Client: The target is the C-terminal domain-containing protein of the bacterial SseB (enhanced serine sensitivity) family. Which site does my 87-residue minibinder cover?

Target: MHVGLCPPSVPTDALVPALQALFTREPAVRAAYLVEMHRGAERSDVSLMLTLAVTKGSEERLVQLTSLELNSLSPPPAMAVSMTCVSPDAPPPEYCHHGIQFYGT

Starting binder: QSRLFYRINYLLSKKFRELFKELVKEEDLDEEEKKIVFEKLKKQLWSIAEDIASNVVSKYGGEKFSKEEIKEVVDIVEDQIEVKINQ

Here is the predicted structure of the unmutated complex.
Amino acid sequence: MHVGLCPPSVPTDALVPALQALFTREPAVRAAYLVEMHRGAERSDVSLMLTLAVTKGSEERLVQLTSLELNSLSPPPAMAVSMTCVSPDAPPPEYCHHGIQFYGT
Amino acid sequence: QSRLFYRINYLLSKKFRELFKELVKEEDLDEEEKKIVFEKLKKQLWSIAEDIASNVVSKYGGEKFSKEEIKEVVDIVEDQIEVKINQ
Repeated sequence: MHVGLCPPSVPTDALVPALQALFTREPAVRAAYLVEMHRGAERSDVSLMLTLAVTKGSEERLVQLTSLELNSLSPPPAMAVSMTCVSPDAPPPEYCHHGIQFYGT
Repeated sequence: QSRLFYRINYLLSKKFRELFKELVKEEDLDEEEKKIVFEKLKKQLWSIAEDIASNVVSKYGGEKFSKEEIKEVVDIVEDQIEVKINQ
């Protein structure tokens, strides 16, 4: 079974600005990406992967802050969100090219 | 959806990666052996997720995670792990 990747298929107009505002206040975050994951042709297996390029040592703190922001969204995100952290000093993982970069350069 | 959902899914993903890396390094596995270990660890995701959820709820408070909530966390983390491995 292979996981397919595409840009978010749901509105991000609450999610993205809220996280951009948070990350502007958090220098440890250098970049942020969203990609949609899906299995086969069925839409019931869709979710978003949020990738944070965060300086080493700040991962858990930024996951906590980001989790609080996601929990405050009204309405809640339209699909499940998972989080992962990567080094800001390496090229973005290749899977990020299938989605969007919504923070950083 | 619990206030702790995102923290638990992050911790599950992190724990899985740590266990996988430790087993791969310790055994000096080839590609076929890595696939076998990966599939065995995926079968353990449910148990690992239950342990993480219990510890997080005990530490930070909140309602115990239902079986449906654990399934959702496991399913999303399985997808995330597969994406990262295929890179």

Consultant: Binder helix 1 lies against a target helix bearing Val63, Gln64, Ser67 and Leu70. Helix 3 crosses the target's strands at Met37, Met49 and Ser82 to Thr84, near Val3 and Arg39. All structures and effects here are computed predictions, untested by experiment.

Client: What do D79F and Q80I do?

Consultant: They are predicted to strongly destabilize the complex, and no reliable binding mode emerges. Binder Asp79 forms a salt bridge with target Arg39, while Gln80 hydrogen-bonds to target Ser82 and the Met83 backbone. Neither hydrophobic replacement can supply those bonds.

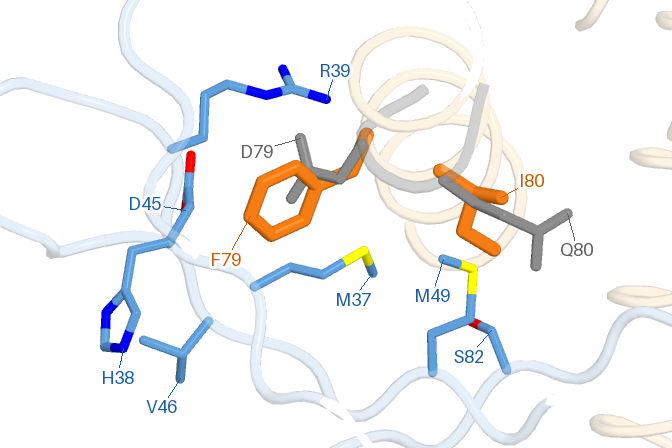
D79F and Q80I near target Met37, Arg39, Met49 and Ser82, with old side chains gray, new ones orange and target residues blue. Throughout, dashed lines are the polar contacts of just the one model drawn; the description keeps to bonds found in a majority of the models.

Client: And Y6F, E82S and Q87L?

Consultant: This round is predicted to be highly deleterious, leaving the placement uncertain. Binder Tyr6, nestled among target Ser67, Leu70, Asn71, Val81 and Met83, loses its hydroxyl. The side chains linking binder Glu82 to target Arg39 and Gln87 to the target Glu94 backbone also go, so the cause is unresolved.

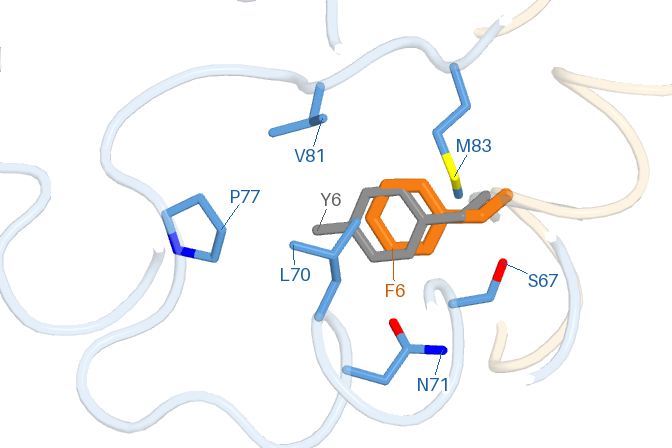
Y6F beside target Ser67, Leu70, Asn71 and Met83.

Client: What about Y10I with Q80R?

Consultant: The pair is predicted to destabilize the complex severely, with no dependable docking. Isoleucine may not reach target Val63 as binder Tyr10 does, and arginine may be too long for Gln80's hydrogen bonds.

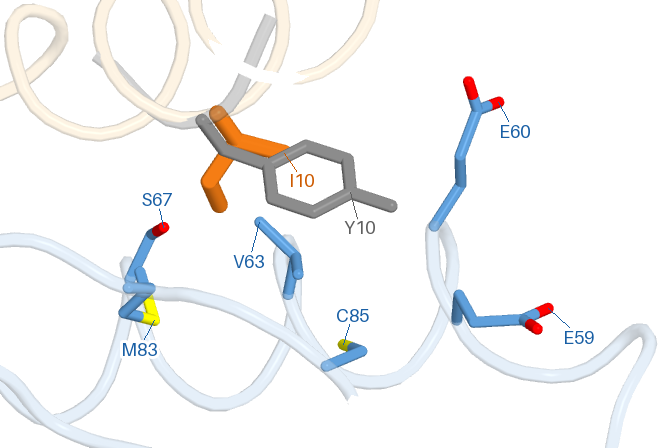
Y10I overlaid on the parent's pose, near target Val63 and Met83.

Client: Y6L and E82D?

Consultant: These are predicted to be very deleterious, and the binder finds no clear position. Leucine offers the target helix less surface than Tyr6. Aspartate keeps Glu82's charge but has less reach toward target Arg39.

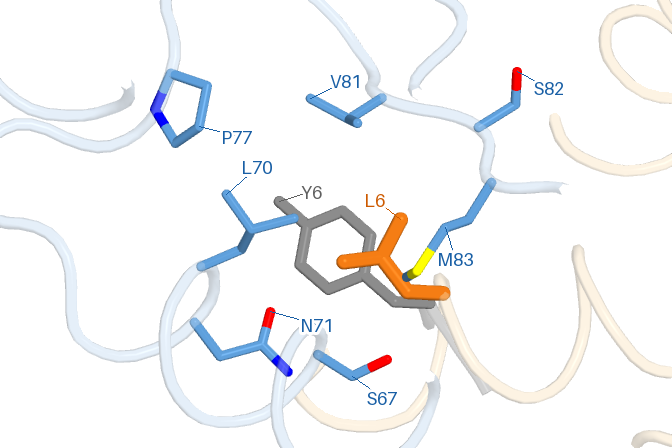
Y6L near target Ser67, Leu70, Val81 and Met83.

Client: How do E78F and Q80T fare?

Consultant: They are predicted to greatly destabilize the complex, whose geometry becomes uncertain. Binder Glu78 only grazes target Arg39. Threonine, though polar, is probably too short to bridge target Ser82 and Met83 as Gln80 does.

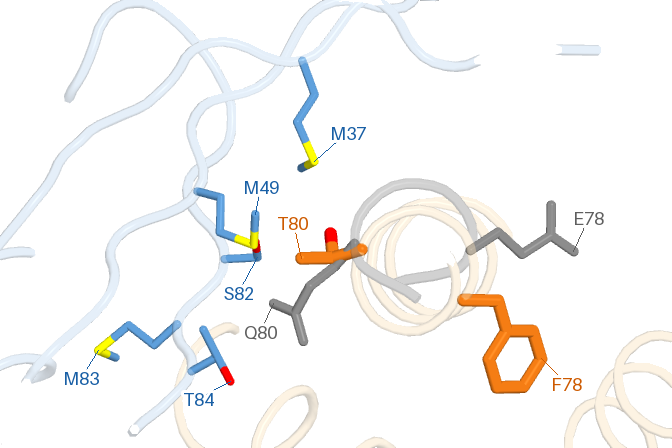
Q80T and E78F overlaid on the parent's pose, with target Met49, Ser82 and Met83.

Client: S2R plus Y10Q?

Consultant: The combination is predicted to be strongly deleterious, without a trustworthy pose. Binder Ser2 merely brushes target Asn71, whereas Tyr10 covers target Val63, so losing the ring is a plausible cause.

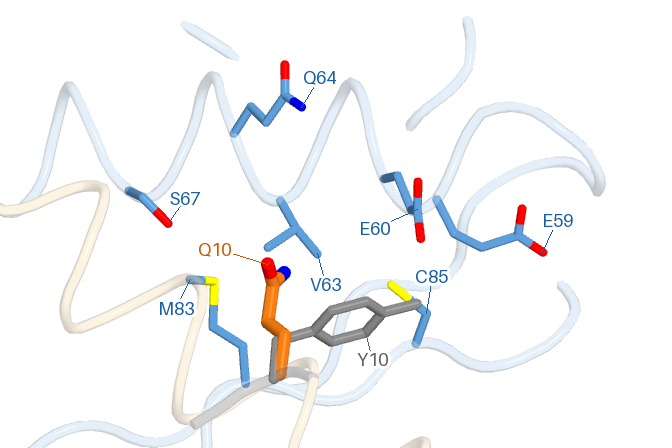
Y10Q overlaid on the parent's pose, near target Val63 and Gln64.

Client: What happens with E31L and E82I?

Consultant: They are predicted to stabilize the complex and become part of the parent. Binder residue 31 has no lasting target contact either way. Ile82 gives up the Arg39 salt bridge, keeps target Val3 and adds Met1, while binder Glu78 takes over Arg39. A hydrophobic side chain seems to suit the target's greasy N-terminus.

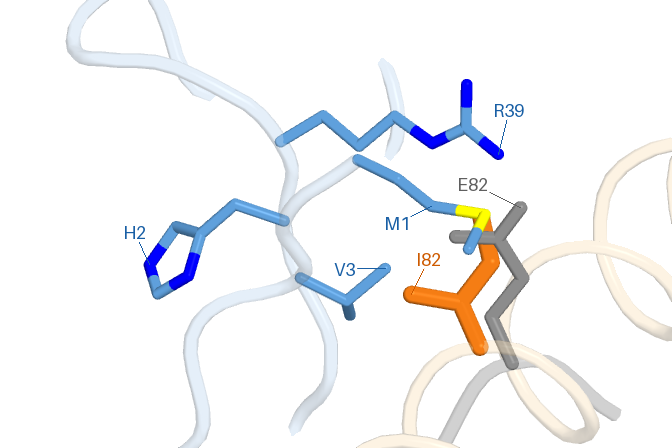
E82I beside target Met1, Val3 and Arg39.

Client: S2H, Y60F and I76L on that parent?

Consultant: The set is predicted to be deleterious. Binder residue 76 shifts from target Ser47 to Ala80 and Ser82, His2 loses a faint Asn71 contact, and residue 60 stays off the interface. Binder Arg7's hydrogen bond to target Gln64 disappears, but others form, so the contacts give no clear explanation.

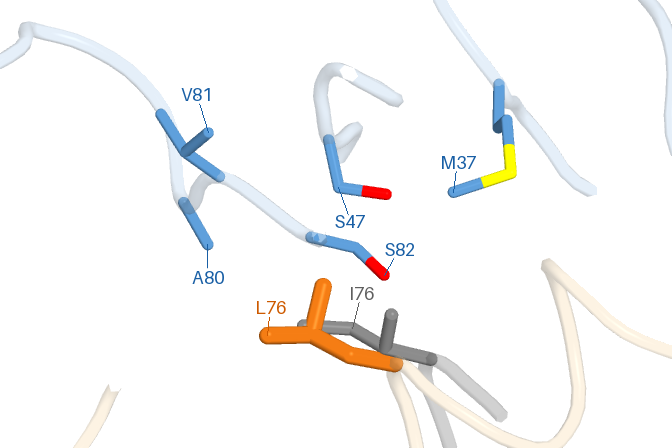
I76L near target Ser47, Ala80 and Ser82.

Client: And F5L with F38R?

Consultant: These are predicted to destabilize the complex sharply, leaving no credible arrangement. Binder Phe5 skims target Val81 and Phe38 has no stable contact, so the interface explains little. The rings may support the binder's own fold.

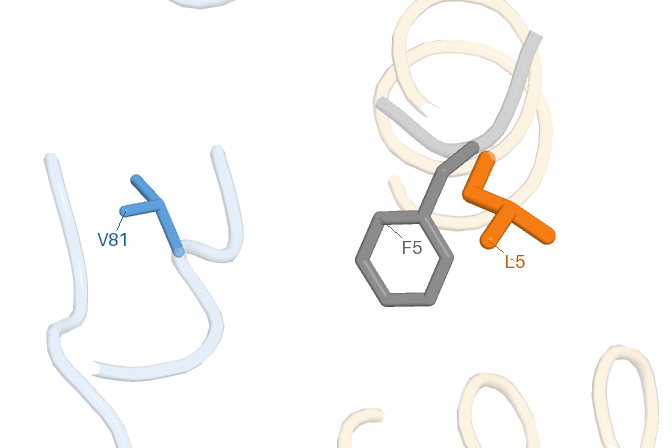
F5L beside target Val81.

Client: What of R7A, K35D and E78I?

Consultant: Together they are predicted to be highly deleterious, and the docking becomes unreliable. Binder Arg7 engages target Glu60 and Gln64, and Glu78 pairs with target Arg39; Lys35 has no regular contact. Removing both salt bridges, with little surface to compensate, may be responsible.

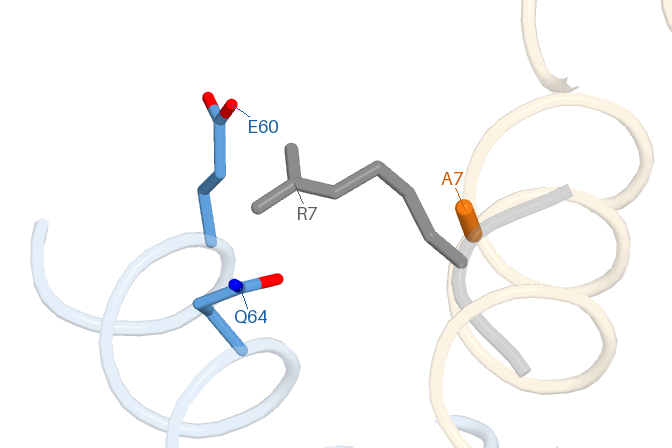
R7A overlaid on the parent's pose, with target Glu60 and Gln64.

Client: Y60F, D79A and N86F?

Consultant: This round is predicted to be beneficial, and all three mutations carry forward. Binder Ala79 still touches target Val3, Met37 and Arg39, so Asp79's salt bridge appears dispensable. Phe86 rests against target Met1, which asparagine only grazed, while Phe60 stays clear of the target. Binder Gln80 also regains its bond to the target Met83 backbone. The credit cannot be divided.

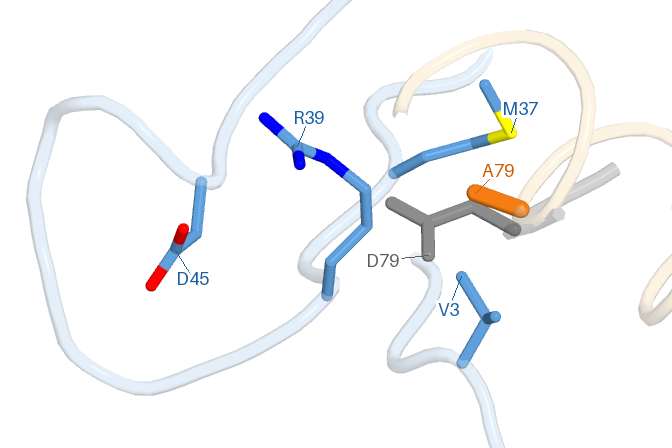
D79A near target Val3, Met37 and Arg39.

Client: What do I82F and V83W give?

Consultant: They are predicted to destabilize the complex greatly. Binder Phe82 loses target Met1 and Val3. Trp83 keeps target Leu5 but exchanges Val3, Met49 and Tyr95 for Gly4 and Met37. Binder Lys35 and Phe38 also leave Met1, suggesting that the rings are too bulky here.

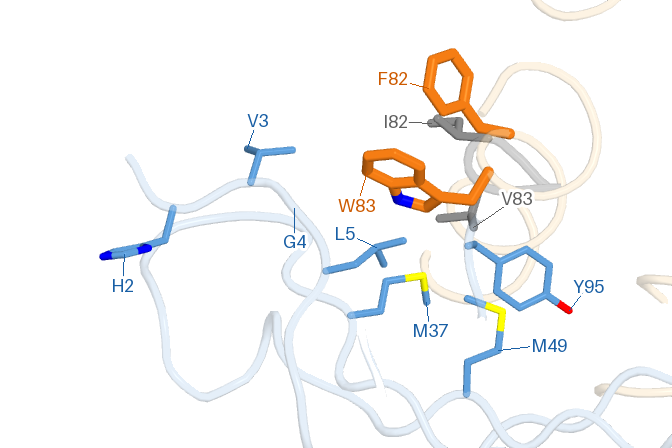
V83W and I82F near target Val3, Leu5, Met49 and Tyr95.

Client: Y6L together with F86T?

Consultant: Both together are predicted to be deleterious. Binder Leu6 keeps target Ser67 and Met83 and adds Ser82, but misses Leu70, Asn71 and Val81. Thr86 lets go of target Met1. Each smaller side chain probably buries less hydrophobic surface.

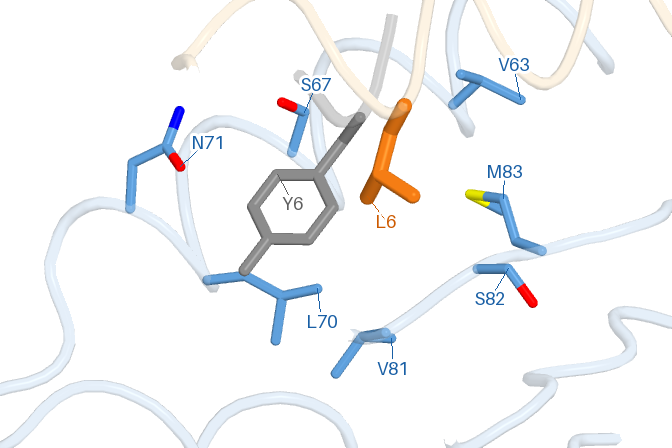
Y6L among target Ser67, Leu70, Asn71, Val81 and Met83.

Client: How about R7F and E39L?

Consultant: The pair is predicted to stabilize the complex, giving a new parent. Binder Phe7 lies against target Glu60 as well as Gln64, where this parent's arginine touched only Gln64. Leu39 settles onto target Met1, which glutamate scarcely reached. Either added nonpolar contact could contribute.

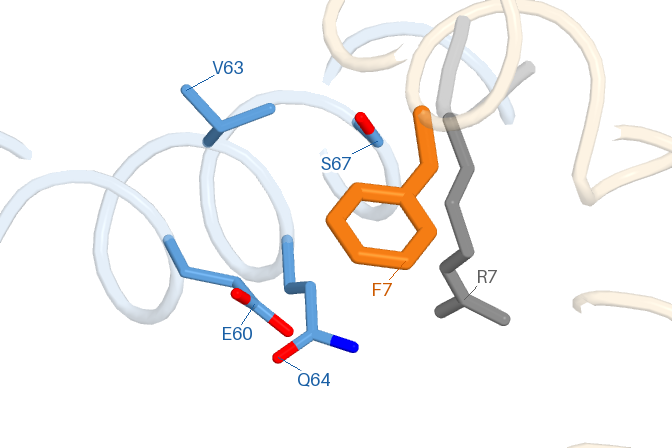
R7F beside target Glu60 and Gln64.

Client: D75Y and V83M?

Consultant: These are predicted to be deleterious. Binder Tyr75 trades a backbone hydrogen bond to target Arg39 for contact with it and a bond to Asp45. Met83 in the binder reaches target Met37 but loses Val3. Binder Leu39 leaves target Met1 and Gln80 loses its Ser82 bond, so the longer side chains may shift the binder.

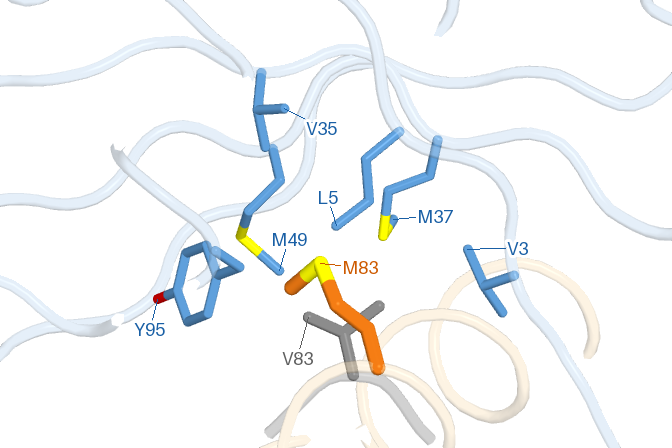
V83M near target Val3, Leu5, Met37, Met49 and Tyr95.

Client: And Q80L, K84I and Q87N?

Consultant: They are predicted to strongly destabilize the complex. Binder Leu80 and Ile84 both touch target Met49, but the hydrogen bonds from Gln80 to target Ser82 and Met83, and from Lys84 to Thr84 and Tyr95, vanish. The shorter Asn87 loses its bonds to target His2 and the Val3 backbone. Hydrophobic contact apparently cannot replace this network.

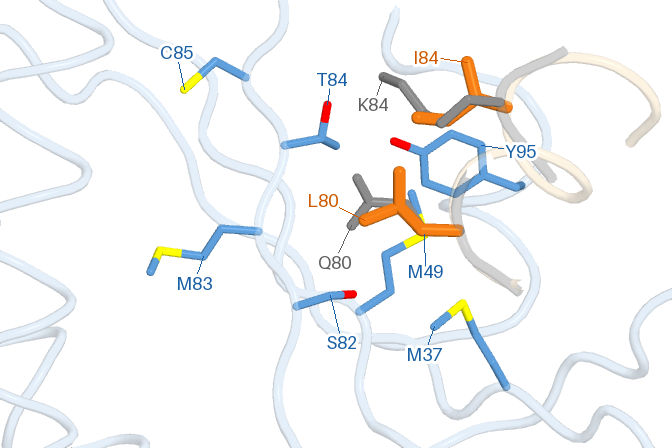
Q80L and K84I near target Met49, Ser82, Thr84 and Tyr95.

Client: L39Y with A79L?

Consultant: This round is predicted to be neutral, so the parent stays. Binder Tyr39 touches target Met1 as leucine did. Leu79 adds target Asp45 and Val46, perhaps offset by the hydrogen bonds lost from binder Asp75 to target Arg39 and Gln87 to His2.

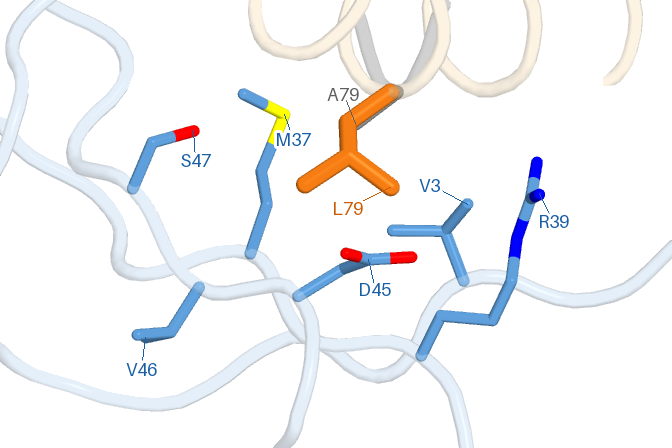
A79L near target Met37, Arg39, Asp45 and Val46.

Client: Which design comes out best?

Consultant: The one carrying R7F, E31L, E39L, Y60F, D79A, E82I and N86F. It is predicted to be far more stabilizing than the start, with a confidently modelled interface.

Its sequence: QSRLFYFINYLLSKKFRELFKELVKEEDLDLEEKKIVFLKLKKQLWSIAEDIASNVVSKFGGEKFSKEEIKEVVDIVEAQIIVKIFQ

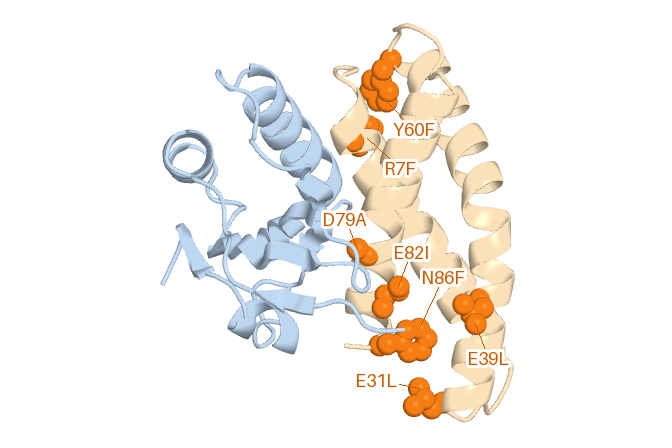
The final complex, with the target pale blue, the binder pale orange and mutated side chains as orange spheres.

Client: What does this target want from a binder?

Consultant: Mutations came in groups, so each preference is an inference. The predictions favor aromatics at binder positions 6, 7 and 10 along the target helix, and hydrophobic residues at 39, 82 and 86 around target Met1. Compact Val83 suits the patch formed by target Val3, Leu5, Met49 and Tyr95, and position 79 accepts alanine or leucine.

They also favor keeping polar partners: binder Gln80 for the target's Ser82 and Met83 strand, Lys84 for Thr84 and Tyr95, Gln87 for His2 and Val3, and Glu78 for Arg39. They disfavor replacing Gln80, shrinking Tyr6 or Tyr10, and crowding positions 82 and 83 with large rings.